# Designing a minibinder against a Poribacteria oxidoreductase domain

The target was a Gfo/Idh/MocA-like oxidoreductase N-terminal domain-containing protein from a Poribacteria bacterium, and the sequence used may represent just one domain.

Target sequence: MTLKWGVLGAGSVAQRRAMPAINKAKNAELHALLSRNTDRAKQLADEYGAIKAYTTVDALLADDALDAIYISTPVHLHCEQVVAAAERGLHVLCDKPMALTPQE

The starting design was a minibinder of 91 residues: SRHDFVFVVIIEYFYENDDEDAEVVSGFTLTVIIITKDETRTYELFVPAPNGTFTKEEVIALSVELILQLIENFERGDRRVRVGDIELVLN

Structure prediction before any mutation:
């Protein structure tokens, strides 16, 4: 059984850690990623082997092929994005940055 | 929906000198949140680095594999989950 992963955010953490980690993990597949710039999204999808590249969160979360989401966006967006993904039945993995505040 | 339950896993890294830019960490905590229609349960697991350090890439890879094991074991009713050196008992 192979879980299909999306990466929400394509910053340096996603490029250096999350996408390689998903590609290395057993029974996991990098399916989709999000970058706000269309050309950059396509470039990153080709580089890391993602099947889909999206420019909006809604489009990424609407991809019915996804099983799980890794969130690597700025910390102030994490709570909102975790809730949105969980409401769509997606499993979520994220790391807790040191700057995360209680109101998030 | 896709599943009757959702796992939310949050990684917290421990650094030797509060250097959060470091690629390696001295250990990590996984907070596992299990969301069902009836309830939400939270578990914490601390994973020390007994013989060295972890890279953040390794931690993420282990966490990705853990989520699949959680799904499979939760479907069987098995509350014990093990990935590499990580063992978690969900009660």
């Amino acid at each position: 059984m192979t879980l299909k992963w999306g990466v929400l955010g394509a910053g340096s953490v996603a490029q250096r850690r999350a996408m390689p980690a998903i590609n290395k993990a057993k029974n996991a597949e990098l399916h989709a990623l999000l970058s706000r710039n269309t050309d950059r999204a396509k470039q990153l999808a080709d580089e890391y082997g993602a099947i889909k590249a999206y420019t909006t969160v809604d489009a990424l979360l609407a991809d019915d092929a996804l099983d799980a989401i890794y969130i690597s966006t700025p910390v102030h967006l994490h709570c909102e994005q975790v809730v949105a993904a969980a409401e769509r039945g997606l499993h979520v993995l994220c790391d807790k940055p040191m700057a995360l505040t209680p109101q998030e | 929906s896709r599943h009757d339950f959702v796992f939310v896993v949050i990684i917290e890294y421990f650094y030797e000198n509060d250097d959060e830019d470091a690629e390696v960490v001295s250990g990590f905590t996984l907070t596992v949140i299990i969301i069902t229609k009836d309830e939400t349960r939270t578990y914490e697991l601390f994973v020390p680095a007994p013989n060295g350090t972890f890279t953040k890439e390794e931690v993420i890879a282990l966490s990705v594999e853990l989520i699949l094991q959680l799904i499979e074991n939760f479907e069987r009713g098995d509350r014990r989950v093990r990935v590499g050196d990580i063992e978690l008992v969900l009660n």

The site combined an exposed strand edge with a neighboring surface of helices and strands. The binder's first strand paired with the backbone of target Val92, Cys94 and Lys96, while its first helix lay across target Arg17, Ala21, Trp5 and Leu93. All structures and effects described here came from computation, and none was measured in an experiment.

Each step mutated the parent, meaning the best binder up to that point, and was compared with it.

## The binder's helix and paired strand

The first step changed glutamate 57 to proline and glutamate 65 to arginine. Glu57 had rested on target Pro20 and Ala21, while Glu65 touched target Ala25 and hydrogen-bonded to the Lys26 backbone. Predicted affinity stayed about level, and the parent was kept. Pro57 lay against target Arg17 and Arg65 found no steady partner, suggesting that neither glutamate was essential.

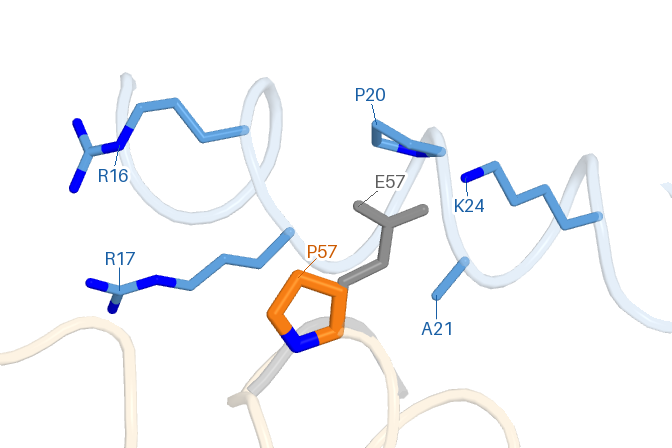
Glutamate 57 to proline near target Arg17, Pro20 and Ala21, with the old side chain gray, the new one orange and target residues blue. Each close-up shows one of several predicted models, with close polar atoms joined by dashes; the text follows the consensus of the predictions, so the two can differ.

Next came isoleucine 10 to valine and glutamate 57 to aspartate. Ile10, in the paired strand, had leaned on target Lys96, and Glu57 on Pro20 and Ala21. The predicted effect was neutral. Val10 touched target Cys94 and Pro97, and Asp57 formed a salt bridge with target Lys24, probably trading old contacts for others of similar worth.

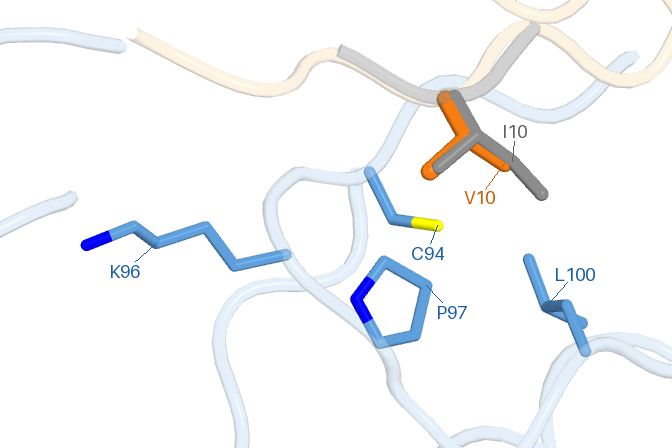
Isoleucine 10 to valine, with target Cys94, Lys96 and Pro97.

Glutamate 57 to threonine was paired with valine 64 to leucine. Besides Glu57's contacts with target Pro20 and Ala21, this put Val64's contacts with target Trp5 and Ala25 in play. The pair was expected to leave affinity unchanged. Leu64 reached target Trp5, Ala21, Ile22 and Leu93, but Thr57 only grazed the surface, and binder Ala61 and Glu65 lost their contacts. Those losses may have offset the wider hydrophobic packing.

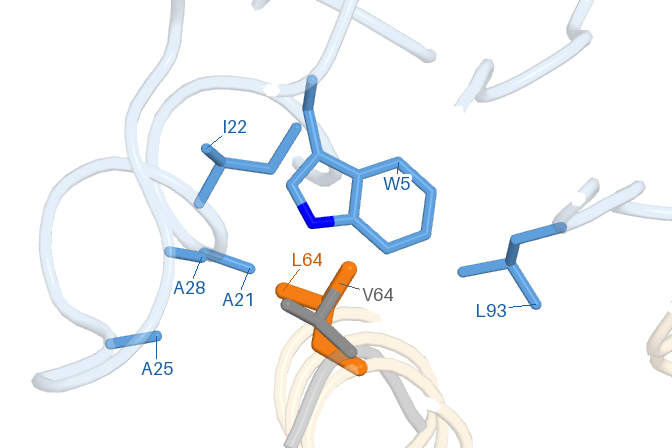
Valine 64 to leucine among target Trp5, Ala21, Ile22 and Leu93.

The following step made phenylalanine 7 to tyrosine and glutamate 57 to asparagine. Phe7 had lain against target His91 and used its backbone to bond with His91 and Val92, while Glu57 still sat on Pro20 and Ala21. Predicted affinity barely moved. Tyr7 preserved those interactions, as one aromatic replacing another might, and Asn57 touched target Ala21 and hydrogen-bonded to the Arg17 backbone.

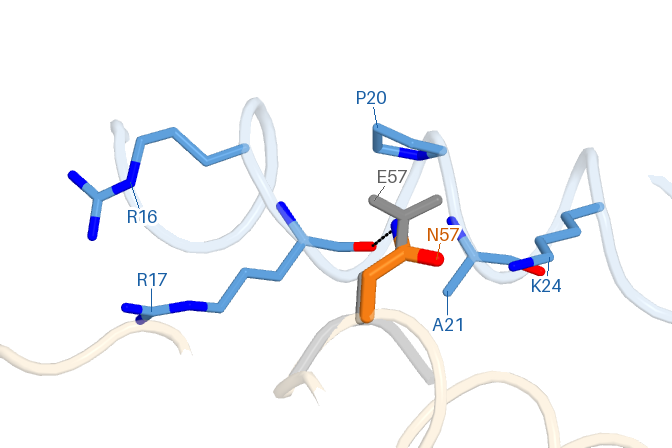
Glutamate 57 to asparagine, with target Arg17, Pro20 and Ala21.

Lysine 56 to glutamate came with glutamate 65 to glutamine. Lys56 had placed its positive charge beside target Arg17, and Glu65 had met target Ala25 and the Lys26 backbone. The mutations were expected neither to help nor to hurt, so the starting design remained the parent. Gln65 kept the backbone bond. Glu56 formed a salt bridge with Arg17, but binder Glu23 lost its own, so the arginine may simply have switched partners.

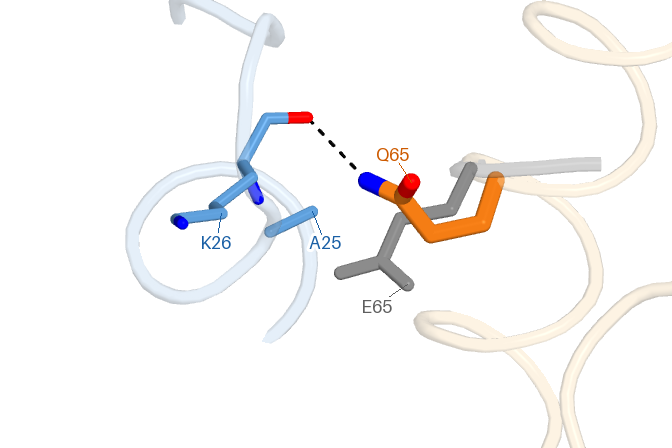
Glutamate 65 to glutamine beside target Ala25 and Lys26.

## The binder's periphery

Isoleucine 33 to threonine, in the second strand, was combined with phenylalanine 74 to tyrosine, in the first helix. Neither old residue had touched the target steadily. Predicted affinity rose, and this design became the parent. The new residues made no steady contact either. Elsewhere, binder Glu65 settled against target Lys26, while binder His3 and Phe7 stopped packing against target His91. These shifts did not explain the gain, and neither mutation could be credited alone.

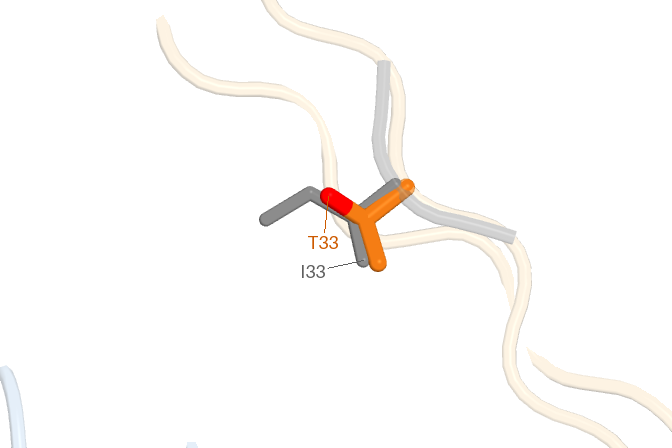
Isoleucine 33 to threonine, with no target residue near enough to draw.

Two loop mutations followed, aspartate 18 to serine and glutamate 20 to asparagine. Asp18 had no regular partner, whereas Glu20 touched target Met98. The predicted effect was negligible. Neither new residue engaged the target, although binder Arg2 gained contacts with target Leu61, Asp63 and Leu90. The Met98 contact appeared dispensable.

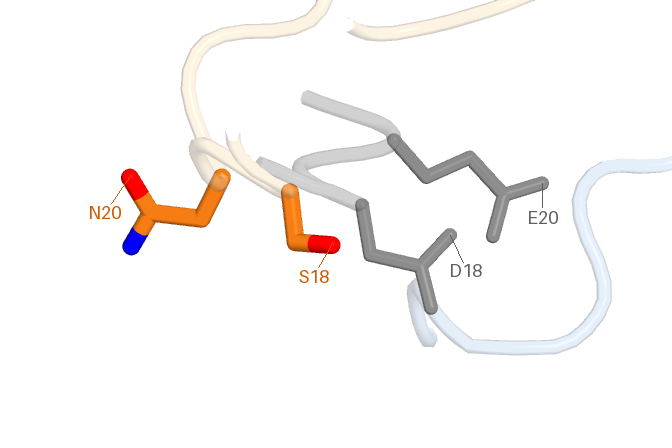
Glutamate 20 to asparagine and aspartate 18 to serine, with the old binder overlaid on the new pose and no target residue near enough to draw.

Glutamate 12 to tyrosine was tried alongside aspartate 18 to isoleucine. Glu12 had only brushed target Lys96, and Asp18 was free of the target. Predicted affinity held steady. Tyr12 lay against Lys96 and hydrogen-bonded to it, Ile18 made no lasting contact, and binder Glu23 gained a salt bridge with target Arg16. Such polar contacts may add little because water competes for them.

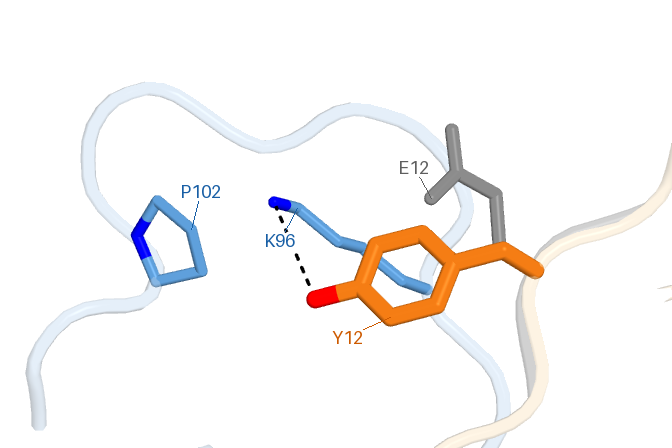
Glutamate 12 to tyrosine, with target Lys96 and Pro102.

## Along the strand edge and the helix face

Phenylalanine 5 to histidine accompanied alanine 61 to methionine. Phe5 had rested on target His91, and Ala61 on target Ala21. No real change in affinity was expected. Met61 spread across target Ala21, Lys24 and Ala25, while His5 scarcely reached His91, which binder His3 and Phe7 now touched instead. There seemed to be room for a longer side chain at 61, but the pair brought no net benefit.

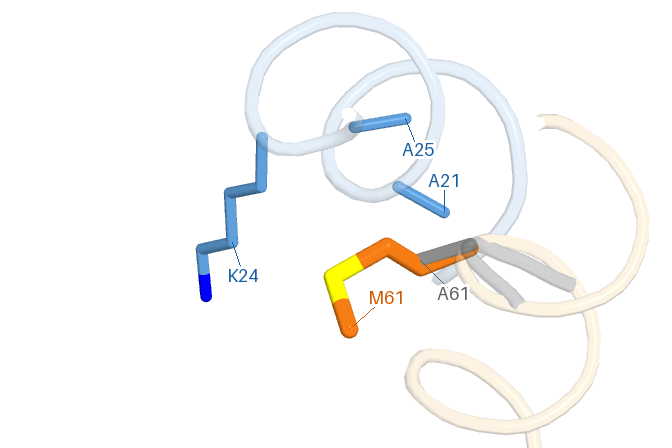
Alanine 61 to methionine over target Ala21, Lys24 and Ala25.

The next step introduced phenylalanine 7 to proline and isoleucine 11 to alanine. Phe7's backbone had bonded to target His91 and Val92. Ile11 had covered target Leu93 and Asp95 while pairing with the Cys94 and Lys96 backbone. Predicted affinity fell sharply, and the pair was discarded. Pro7 touched His91 and kept the Val92 bond but lost the His91 bond, consistent with proline's lack of an amide hydrogen. Ala11 retained its backbone pairing but none of the side-chain packing. The strand was probably weakened at both ends, though the two contributions could not be separated.

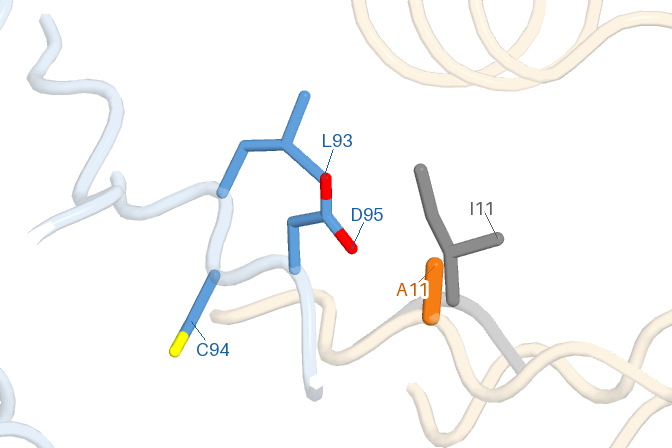
Isoleucine 11 to alanine, with target Leu93, Cys94 and Asp95.

Glutamate 20 to tyrosine was then joined with leucine 68 to tyrosine. Glu20 had contacted target Met98, and Leu68 target Met1, Leu3 and Asn27. The predicted effect was again neutral. Each tyrosine kept its predecessor's partners, suggesting that these positions had space for a ring but nothing extra to offer it.

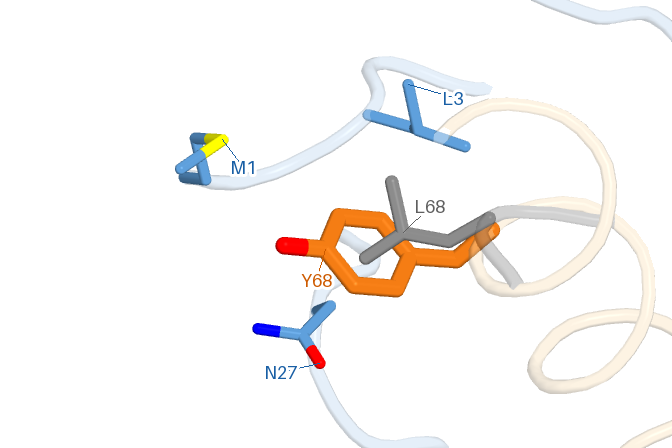
Leucine 68 to tyrosine beside target Met1, Leu3 and Asn27.

Valine 9 to tyrosine and lysine 56 to arginine came next. Val9 had paired with the backbone of target Val92 and Cys94 and rested on Leu93, while Lys56 lay near target Arg17. This combination was expected to reduce affinity and was dropped. Both new residues kept the same partners, so the contacts gave no clear cause. Tyrosine may have been too bulky for a spot suited to a compact, strand-favoring valine, and Arg56 still faced a like charge.

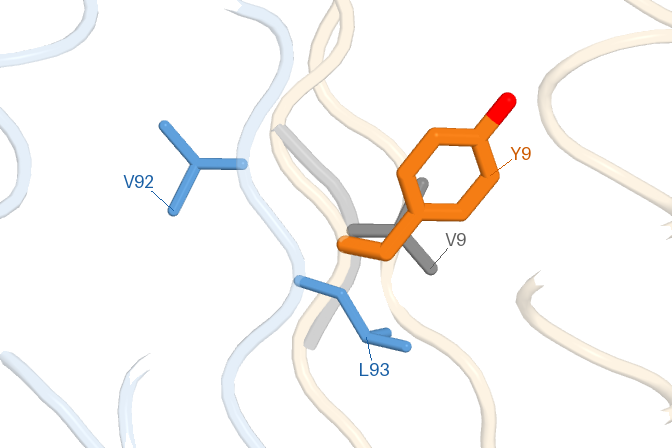
Valine 9 to tyrosine, with target Val92 and Leu93.

Another step made isoleucine 67 to phenylalanine and leucine 68 to isoleucine. Ile67 had touched target Trp5 and His91, and Leu68 target Met1, Leu3 and Asn27. Predicted affinity was essentially unchanged. Phe67 added target Ala68, Val92 and Leu93, but Ile68 kept only Leu3, and binder Ile60 drew away from target Ala21 and Tyr70. Gains and losses along the helix plausibly canceled.

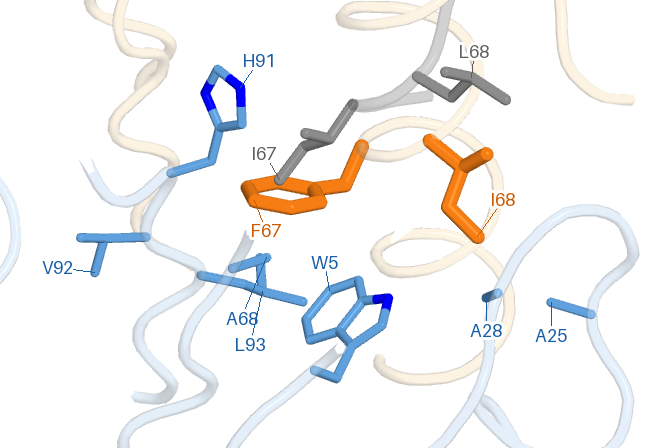
Isoleucine 67 to phenylalanine and leucine 68 to isoleucine, with target Trp5, His91, Val92 and Leu93.

Glutamate 57 to tryptophan was combined with valine 64 to tyrosine. In this parent, Glu57 touched target Ala21, and Val64 sat on target Trp5 and Ala25. The predicted effect was negative, and the parent stood. Trp57 reached target Arg17, Ala21 and Lys24. Tyr64 met target Trp5, Ala21, Ile22 and Leu93 and hydrogen-bonded to the Ala18 backbone. However, binder Ile60 lost Ala18 and Ala21, and binder Ala61 lost Ala21. Smaller replacements had been tolerated at both positions, so one or both rings may have propped the helix away from the target.

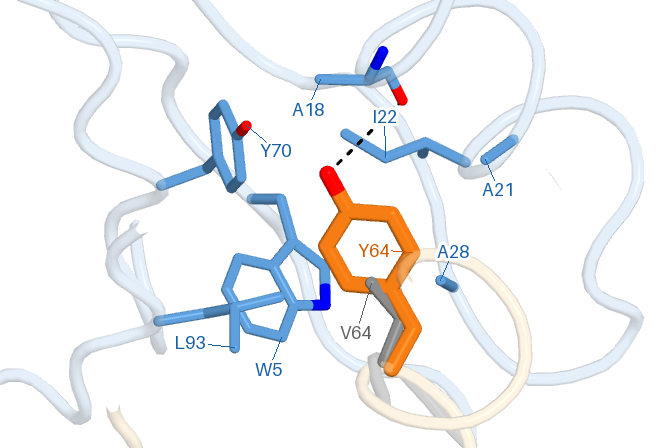
Valine 64 to tyrosine among target Trp5, Ala18, Ala21, Ile22 and Leu93.

## The flanks of the strand and helix

Valine 8 to isoleucine was paired with aspartate 85 to proline. Val8 had nestled against target Val82 and Val92, while Asp85, in a loop, had no steady target partner. The pair was expected to enhance affinity and was carried into the new parent. Ile8 kept the same neighbors, Pro85 stayed clear of the target, and binder Arg2 gained contacts with target Asp63, Leu66 and Leu90. Isoleucine may have filled the hydrophobic patch better, or proline may have stiffened its loop, but neither was tested alone.

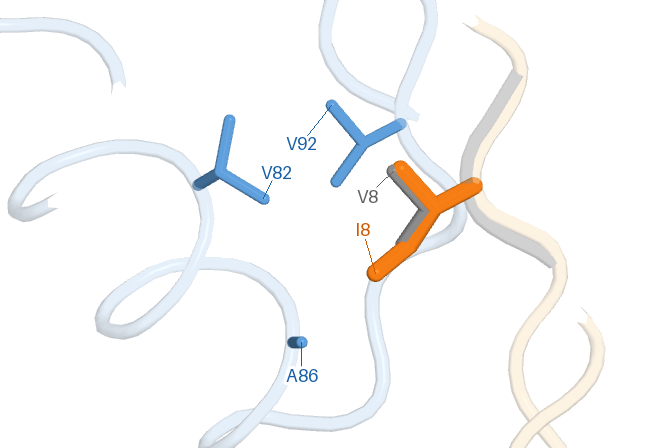
Valine 8 to isoleucine, with target Val82, Ala86 and Val92.

Isoleucine 10 to threonine came with glutamate 57 to glutamine. Ile10 had only skimmed target Cys94 and Lys96, while Glu57 now touched target Ala21 and formed a salt bridge with Lys24. Predicted affinity stayed about the same, and neither mutation was kept. Thr10 made equally faint contact, and binder Tyr13 lost a hydrogen bond to target Asp95. Gln57 lay on target Pro20 and Ala21 and bonded to the Arg16 backbone, so the salt bridge appeared replaceable.

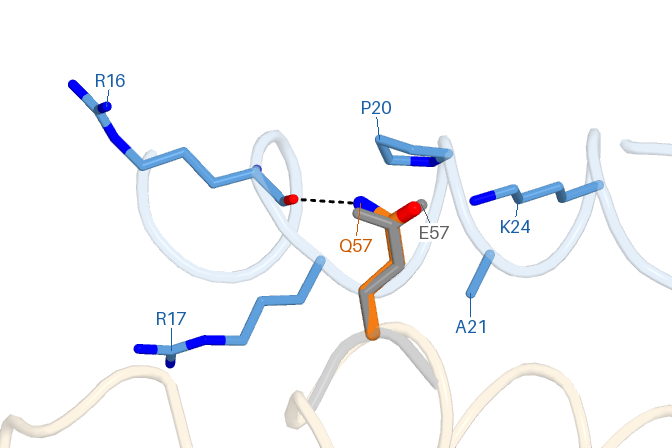
Glutamate 57 to glutamine, with target Arg16, Pro20, Ala21 and Lys24.

## The complete interface

The best design carried valine 8 to isoleucine, isoleucine 33 to threonine, phenylalanine 74 to tyrosine and aspartate 85 to proline. Its predicted affinity was far higher than the starting design's, and its interface was modelled with confidence.

Final sequence: SRHDFVFIVIIEYFYENDDEDAEVVSGFTLTVTIITKDETRTYELFVPAPNGTFTKEEVIALSVELILQLIENYERGDRRVRVGPIELVLN

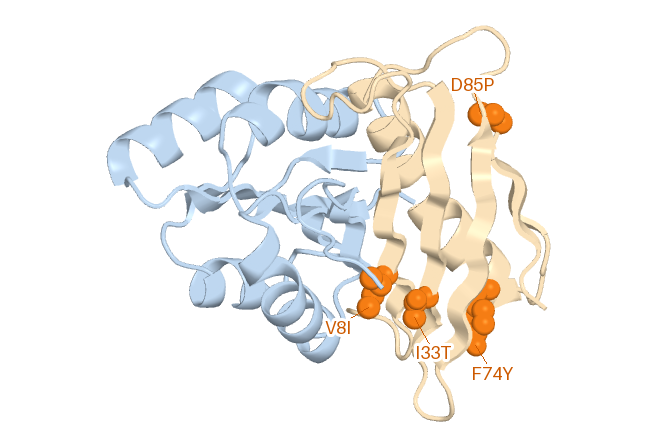
The final complex, with the target pale blue, the binder pale orange and side chains that differ from the start as orange spheres.

The predictions favored an intact binder strand, with positions 7, 9 and 11 pairing along target Val92, Cys94 and Lys96. That strand was best served by an aromatic residue at 7 and branched hydrophobic residues at 8, 9 and 11, with isoleucine at 8 facing target Val82 and Val92.

On the helix, the favored design used aliphatic side chains at 60, 64, 67, 68 and 71 to cover the target surface around Leu3, Trp5, Ala21 and Leu93. Positions 10, 20, 57 and 65 accepted varied chemistry, and new salt bridges alone did not ensure a predicted gain. Away from the interface, the predictions favored Thr33 with Tyr74, and Pro85 alongside Ile8.

The combinations to avoid, according to the predictions, were proline at 7 with alanine at 11, tyrosine at 9 with arginine at 56, and large aromatic rings at both 57 and 64.